Designing a minibinder for a mixed surface on a Parcubacteria histidine kinase

How can one small protein satisfy a surface that asks for three things at once? The site here has a helix studded with greasy side chains, a neighboring strand and loop whose backbone can hydrogen bond, and an acidic rim that favors positive charge. A binder has to cover the grease, pair with the backbone and respect the charge, all in one compact fold.

The target is a PAS/PAC sensor hybrid histidine kinase from the Parcubacteria group, and the sequence shown may be just one of its domains. The binder is an 87-residue minibinder. Structures and outcomes alike are computed: a prediction model scores each interface, and no assay has tested any of them. Each round tries its change on the current lead, which is replaced only when a variant scores above it.

Target sequence: MTDTKKHTVLVVEDEMATALAMGSALEQEGYEVLRAADGEEGLRVALEKHPEVLLVDLKLPKMSGMDMIHALREDAWGKTARVVILTNVSDMGSLQAAMMNDTFYYLIKSDSSVADVIRAVATQLAPSA

Starting binder sequence: SPYNELKNRLAEILKGYNVEFKEAPPKGQGMFSFKSKSGQQYFIFIQQFRGKARAVILVEKDGESYPIYEKDNIEEIVEKVREIVEQ

Computed backbone of the complex, before any changes:
């Protein structure tokens, strides 16, 4: 029984087609997938379920992805939670301060396939050397 | 790795330009902050991506940062950064 327990990934994405595509691909890779369609729901689910990786779109209704992550980092568990940020190059100007203060992994959404998302999640779960 | 090669080459070029570097765990991405010769603030995001090193260069103007360059070829990136530091 070599580490066969499903890892939990929370996908926070408001666009249904994108959320379904990413979620289905992650499920096919053996992950348990939690879903949220906005930052408020994403924060609540993250704090309740403690997913091992959060996949967060920056552009979300109600509460932006960055506001969600700032709030997450106020929580003791959330302070070190593993986050993959989906962003566009045009939005990277707003990210430089976050990189000074936190441990995010960034994917550029326009360049990233579902396979790239799967690789990023797997990288977050890989043991540290 | 291509990421480490790019990181090391940029760090050498940026010596003396008020450089700081923040690496985000897990290794394979980070951001340089530096000022050019004229004092203009820039940032360089670098990342290991699909077996290559890529960079996005941003300039700060009026308190906001804007992307101005994106490439995934180390030699092109290095040459662009050498040009920028002299501005």
């Amino acid at each position: 029984m070599t580490d066969t327990k499903k890892h939990t990934v929370l996908v926070v994405e408001d666009e249904m087609a994108t959320a379904l595509a990413m979620g289905s691909a992650l499920e096919q890779e053996g992950y348990e997938v939690l879903r949220a369609a906005d930052g408020e729901e994403g924060l609540r689910v993250a704090l309740e379920k403690h997913p091992e990786v959060l996949l967060v779109d920056l552009k979300l209704p109600k509460m932006s992805g960055m506001d969600m992550i700032h709030a997450l980092r106020e929580d003791a568990w959330g302070k070190t939670a593993r986050v993959v940020i989906l962003t566009n190059v045009s939005d990277m100007g707003s990210l430089q301060a976050a990189m000074m203060n936190d441990t995010f992994y960034y994917l550029i959404k326009s360049d990233s396939s579902v396979a790239d998302v799967i690789r990023a999640v797997a990288t977050q779960l890989a043991p540290s050397a | 790795s291509p990421y480490n090669e790019l990181k090391n080459r940029l760090a050498e070029i940026l010596k003396g330009y008020n450089v700081e570097f923040k690496e985000a765990p897990p290794k394979g991405q980070g951001m340089f902050s530096f000022k050019s010769k004229s004092g203009q603030q820039y940032f360089i995001f670098i990342q290991q991506f699909r077996g290559k090193a890529r960079a996005v260069i941003l300039v700060e103007k009026d308190g906001e940062s804007y992307p101005i360059y994106e490439k995934d070829n180390i030699e092109e990136i290095v040459e662009k950064v050498r040009e920028i530091v002299e501005q």

Q: Round 1 makes two mutations in the binder's central strands, F49Y and V56T. How does the pair fare?

A: It is predicted to be deleterious, so the starting design stays the current lead. There, F49 sits against the target's D111 and D116, and V56 covers M92 on the greasy helix. The double mutant's modelled pose is too uncertain to read new contacts. Threonine's hydroxyl may suit M92 poorly, but the two mutations cannot be separated.

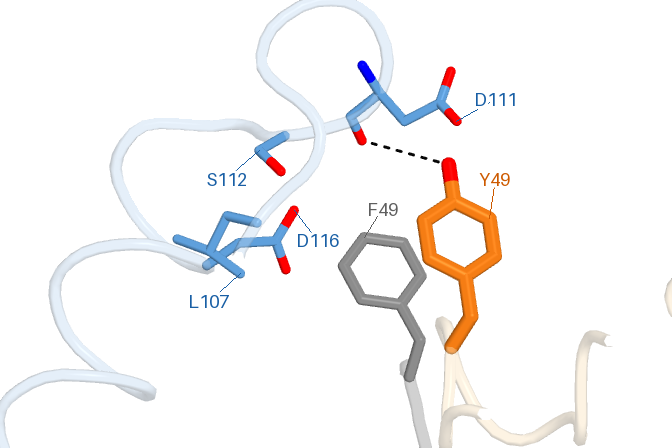
Close-up of F49Y, with the old side chain in gray, the new one in orange and target residues L107, D111, S112 and D116 in blue. Only one of the repeated predictions is pictured each time, with dashes for its possible hydrogen bonds; only those that persist from model to model count as bonds in the text.

Q: Round 2 tries F43Y, also on a central strand. What does one added hydroxyl do?

A: The prediction is neutral, and the lead is unchanged. F43 lies against the target's Q96; Y43 stays there and adds a hydrogen bond to it. The ring is kept, so the gain is probably too small to matter.

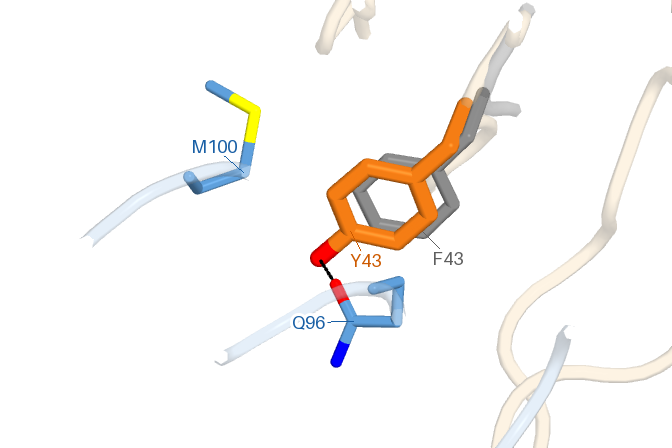
Close-up of F43Y beside target residues Q96 and M100.

Q: Round 3 swaps a long, charged side chain for a short, neutral one: R54N. Does the interface notice?

A: Hardly; it scores level with the current lead, which stays. R54 forms a salt bridge with the target's D111 and rests on I108, while N54 holds no steady contact. Q29 and Q47 also lose hydrogen bonds to the target's backbone, and P67 gains contact with S90. These losses do not explain a neutral result.

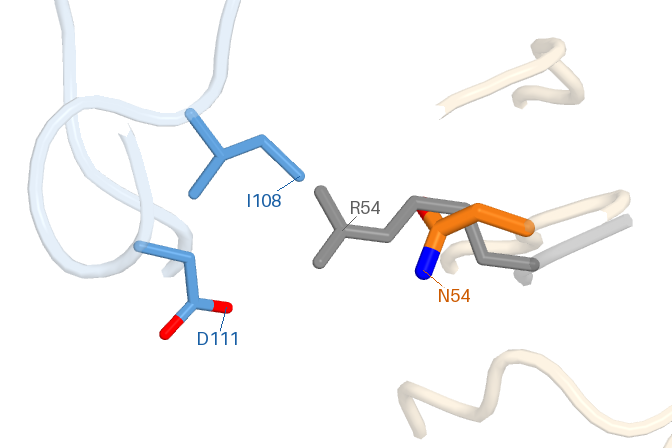
Close-up of R54N near target residues I108 and D111.

Q: Round 4 turns to a loop with P25L. Is leucine a fair trade for proline?

A: It is predicted to be harmless, no better and no worse, so the lead stands. P25 rests on the target's T103; L25 only grazes T103 and Q124, and Q29 loses its hydrogen bond to the backbone of F104. Extra greasy bulk seems to find little to cover here.

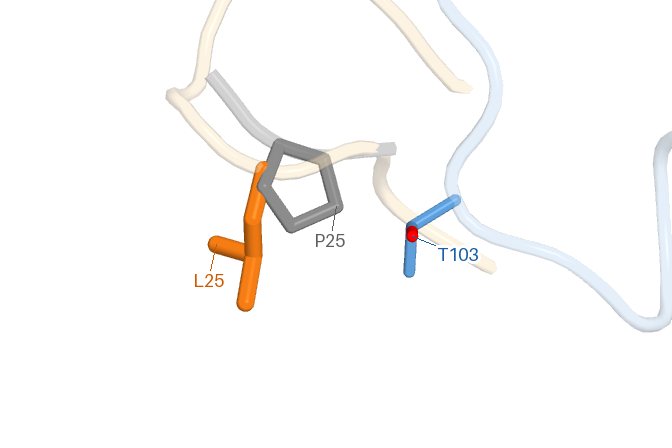
Close-up of P25L near target residue T103.

Q: Round 5 enlarges a greasy side chain with V56I. Does the extra carbon help or crowd?

A: Neither, it seems: the score matches the current lead, which is kept. V56 covers the target's M92, and I56 does the same while also reaching I108. Both side chains are nonpolar, which probably explains why the swap is tolerated.

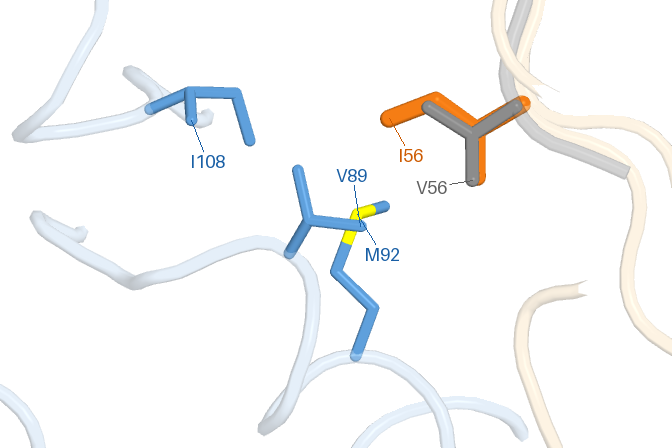
Close-up of V56I with target residues V89, M92 and I108.

Q: Round 6 pairs F43S, on a strand, with R50Y, in a loop. What becomes of the design?

A: It scores below the current lead, which does not change. F43 touches the target's Q96, while R50 makes a salt bridge with D116 and a hydrogen bond to the backbone of D111. No trustworthy pose emerges for the variant. Losing a positive charge beside acidic residues may hurt, but F43S could be equally responsible.

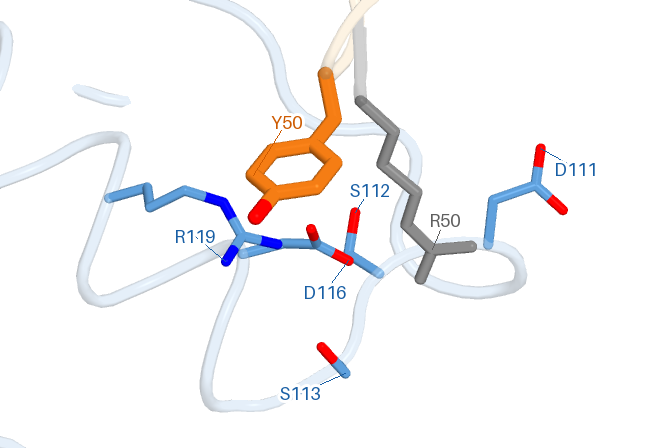
Close-up of R50Y laid onto the earlier design's pose, with target residues D111, S112, S113, D116 and R119.

Q: Round 7 combines P26N, in a loop, with Q47E, on a strand. Can both be absorbed?

A: Yes, the pair is predicted to be neutral, and the lead remains. P26 rests on the target's T123, whereas N26 only brushes T123 and A126. Q47 hydrogen bonds to the backbone of Y106; E47 loses that bond and just skims Y106 and I108. Q29 also gives up its bond to the backbone of F104. The contacts alone would suggest a cost that the score does not show.

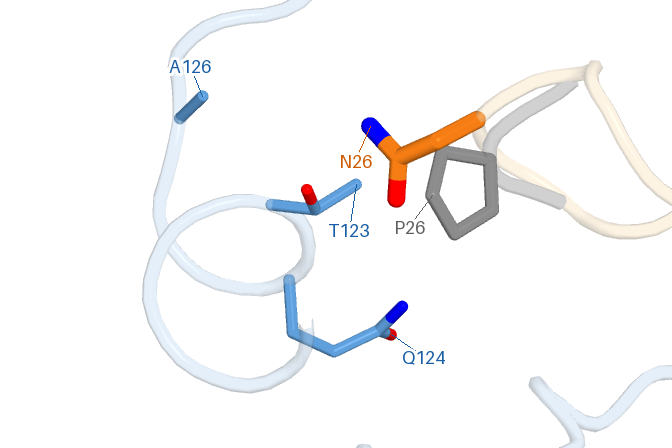
Close-up of P26N near target residues T123, Q124 and A126.

Q: Round 8 makes one loop mutation, A24P. What does a proline do here?

A: It is predicted to be beneficial, and the A24P design becomes the current lead. A24 merely grazes the target's F104, while P24 settles against M99 and T103. F45 gains contact with L95 and Q96, though M31 loses M99 and S65 loses G93. Proline's rigid ring offers more nonpolar surface than alanine's methyl, a likely part of the gain.

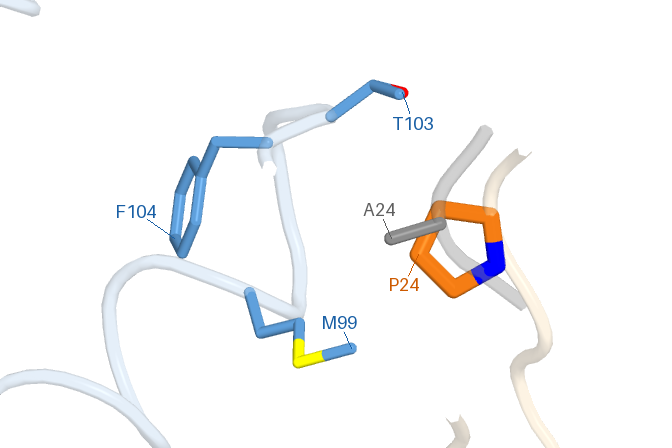
Close-up of A24P with target residues M99, T103 and F104.

Q: Round 9 returns to position 26, now with P26H. Does an aromatic, polar ring change anything?

A: Not measurably; it scores about even, and the lead carries on. Both P26 and H26 sit against the target's T123. Elsewhere M31 gains M99 and R54 gains contact with D111, yet the score does not move. This edge of the interface seems undemanding.

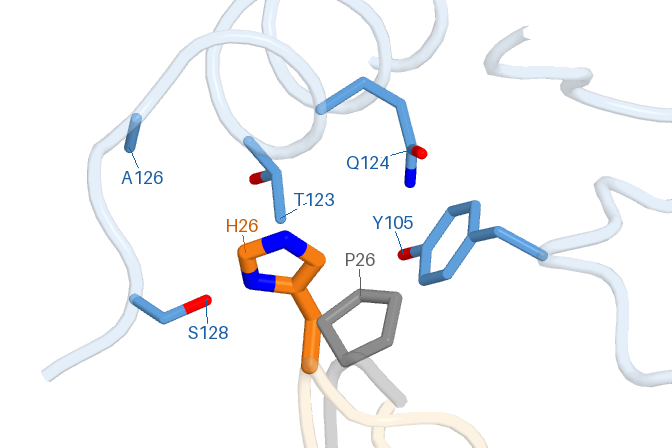
Close-up of P26H among target residues Y105, T123, Q124, A126 and S128.

Q: Round 10 exchanges one positive side chain for another on the first strand: K22R. Does the choice matter?

A: It does: the mutation is predicted to be helpful, and R22 joins P24 in the new current lead. K22 hydrogen bonds to the backbone of the target's M100. R22 instead bonds to the backbone of D102 and lies against M100, while M31 gains M99 and M100. Arginine keeps the charge and has more hydrogen-bonding groups than lysine, which may help it here.

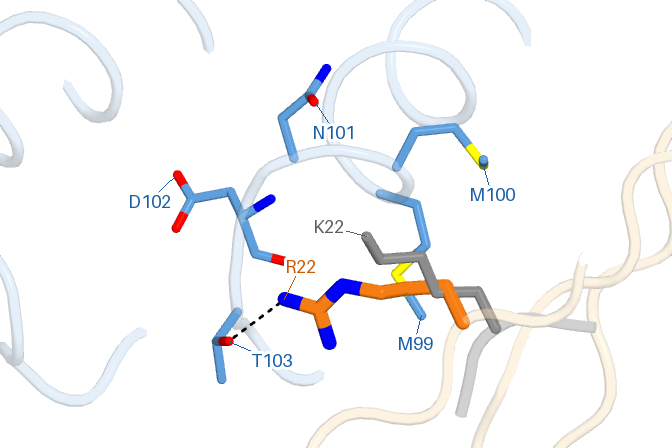
Close-up of K22R with target residues M99, M100, N101, D102 and T103.

Q: Round 11 puts alanine back at position 24, as P24A. Is proline still earning its place?

A: The mutation is predicted to be strongly deleterious, so P24 stays in the lead. P24 covers the target's M99 and T103; A24 barely reaches T103 and F104, and R22 loses its bond to the backbone of D102. Alanine is probably too small to fill the space.

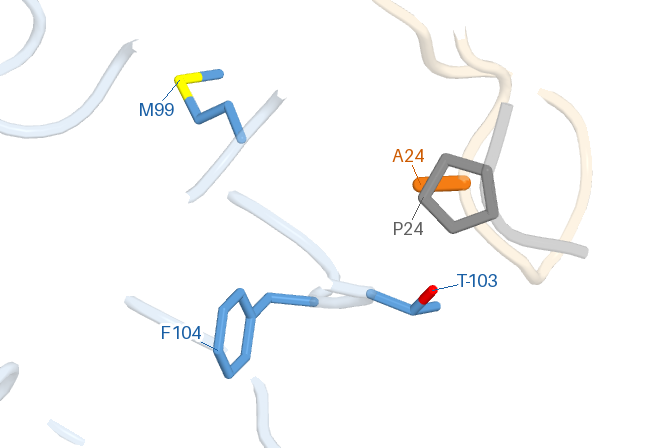
Close-up of P24A with target residues M99, T103 and F104.

Q: Round 12 tries P24M in the loop together with S65V on the last strand. Can two larger greasy side chains do the job?

A: The pair scores far below the current lead, which is kept. M24 holds the target's M99 and trades T103 for Y106; V65 packs against G93 and Q96, which S65 only grazes. But F45 loses L95 and Q96, and M31 loses Q96. Methionine's flexibility may be a poor substitute for proline's rigidity, though S65V may share the blame.

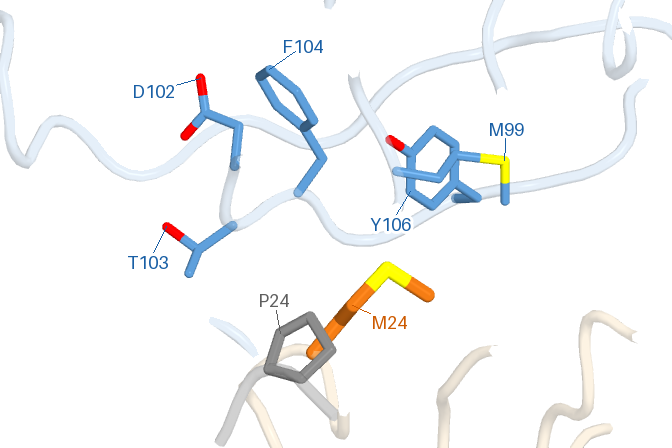
Close-up of P24M among target residues M99, D102, T103, F104 and Y106.

Q: Round 13 joins P25R, in the loop, with F43M, on a strand. How does this combination score?

A: Above the current lead, so both mutations are carried forward. P25 has no steady contact in that lead, whereas R25's backbone hydrogen bonds with the backbone of the target's D102 and F104. M43 stays on Q96, as F43 did. E23 gains a backbone pairing with M99, and R22 shifts its bond from D102 to the backbone of Q96. Proline lacks a backbone N–H, so replacing it may permit the new pairing, but the credit cannot be divided between the two.

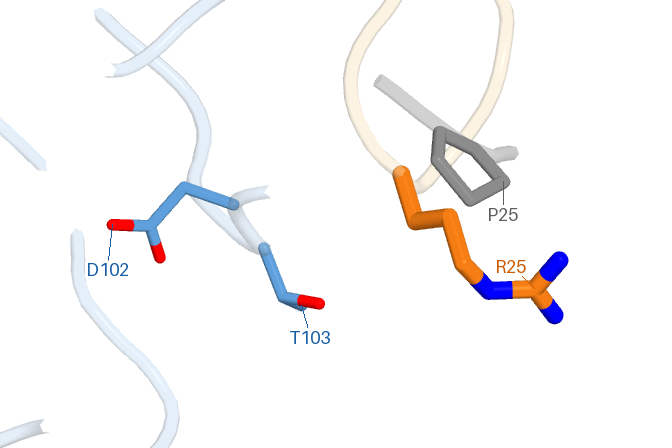
Close-up of P25R, with the old binder laid onto the new pose and target residues D102 and T103 shown.

Q: Round 14 shortens an acidic side chain on the last strand, E70D. Is one carbon noticeable?

A: Apparently so: the mutation is predicted to be harmful, and the lead stays. Both E70 and D70 sit near the target's D111, an unfavorable meeting of like charges. Elsewhere R22 loses its bond to Q96, E23 its pairing with M99, and V56 its contact with V89. Why so small a change would disturb these is not clear from the contacts.

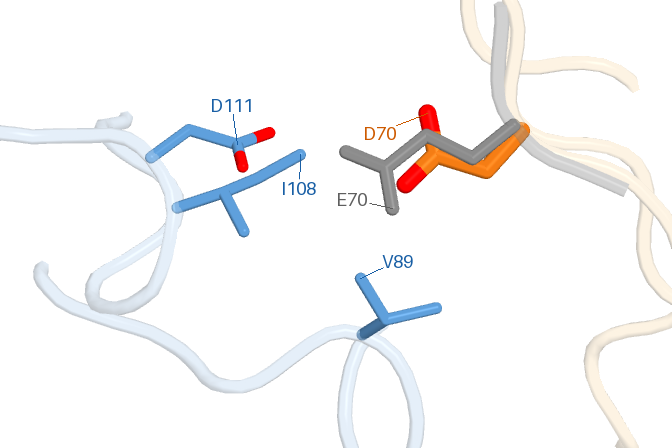
Close-up of E70D near target residues V89, I108 and D111.

Q: Round 15 strips a side chain from the same strand with S65G. What is the effect?

A: A large drop in score, leaving the current lead in place. S65 only grazes the target's S90 and G93, and G65 still skims G93, so direct contact explains little. E23 loses its pairing with M99, and V56 loses V89. Glycine's flexibility may suit a strand poorly.

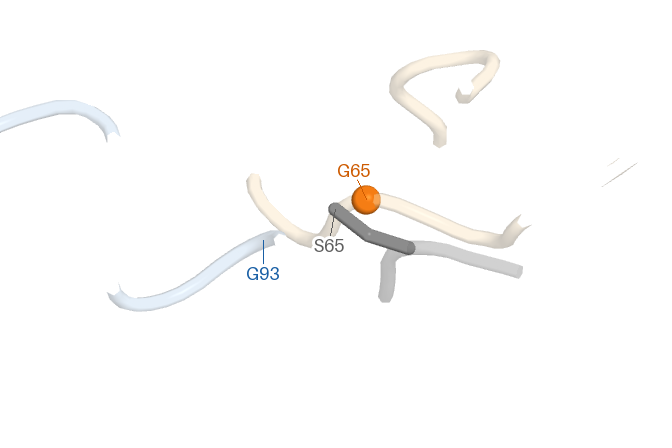
Close-up of S65G near target residue G93.

Q: Round 16 replaces a polar side chain on the second strand with a greasy one, Q29L. Which does the site prefer?

A: Glutamine, by the prediction: the mutation is deleterious and the lead holds. Q29 hydrogen bonds to the backbone of the target's F104 and Y106. L29 packs against M99, F104 and Y106 but cannot make those bonds, the likeliest reason for the loss. R25's pairing with D102 and E23's with M99 also disappear, despite a new backbone bond from Q48 to Y105.

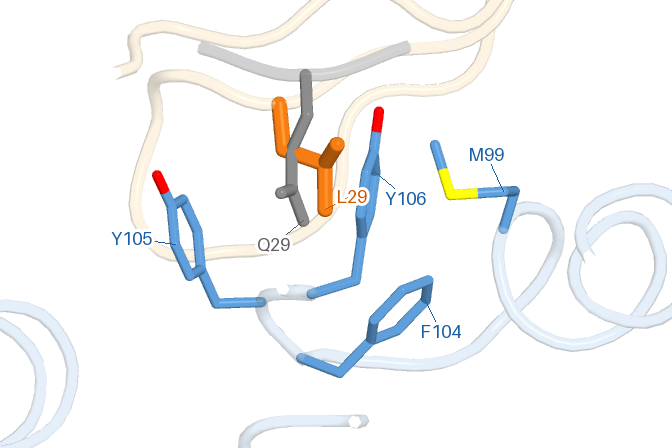
Close-up of Q29L with target residues M99, F104, Y105 and Y106.

Q: Round 17 makes P24N in the loop and R54Y on a strand. Can hydrogen bonds replace what is removed?

A: Not on this evidence; the pair scores far below the current lead, which remains unchanged. P24 covers the target's M99 and F104, while N24 only hydrogen bonds to the backbone of F104. Y54 keeps I108 and bonds to D111, but the salt bridge is gone. Polar asparagine may cover the greasy M99 poorly, though R54Y is not cleared of blame.

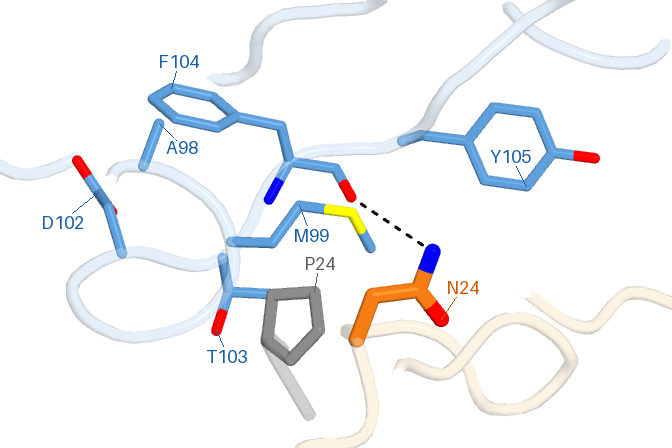
Close-up of P24N among target residues A98, M99, D102, T103, F104 and Y105.

The best design overall is therefore the lead from round 13, carrying A24P, K22R, P25R and F43M. It is predicted to be far better than the start.

Final binder sequence: SPYNELKNRLAEILKGYNVEFREPRPKGQGMFSFKSKSGQQYMIFIQQFRGKARAVILVEKDGESYPIYEKDNIEEIVEKVREIVEQ

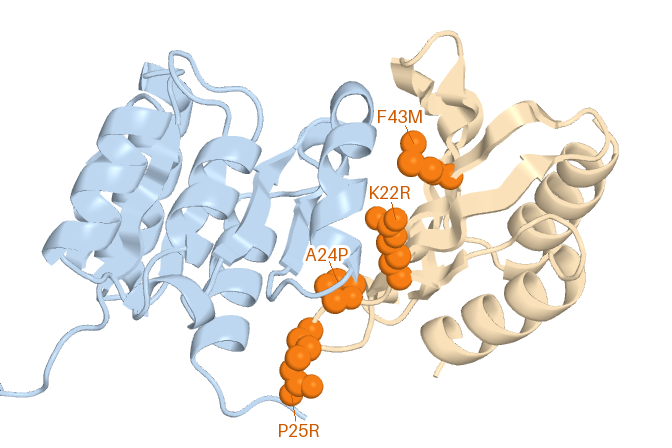
The whole final complex, with the target in pale blue, the binder in pale orange and the side chains that differ from the start as orange spheres.

What does this target want from a binder? At position 24, the predictions favor compact, rigid proline against M99: alanine fails on its own, and methionine and asparagine fail in company. At 22 they favor arginine over lysine, and at 29 a glutamine that can hydrogen bond to the strand's backbone, rather than leucine. R25 and M43 help as a pair; L25 and Y43, each tried alone in the starting design, are neutral.

Facing the helix, nonpolar side chains at 31, 45, 56, 58 and 67 cover V89, M92 and M99 between them. Of these only 56 is tested: isoleucine is harmless, while threonine appears only in a losing pair. Near the acidic rim, R50 and R54 form modelled salt bridges with D116 and D111. Positive charge is a sensible choice there, but R54N is neutral and R50Y is never tested alone, so neither arginine is proven essential.

The predictions advise against glycine at 65 and aspartate at 70, even though contacts at those positions explain little. Position 26 looks tolerant, and so does 47, though its only mutation came with another. The broad lesson is to match each region's chemistry, and to change one residue at a time when the cause matters.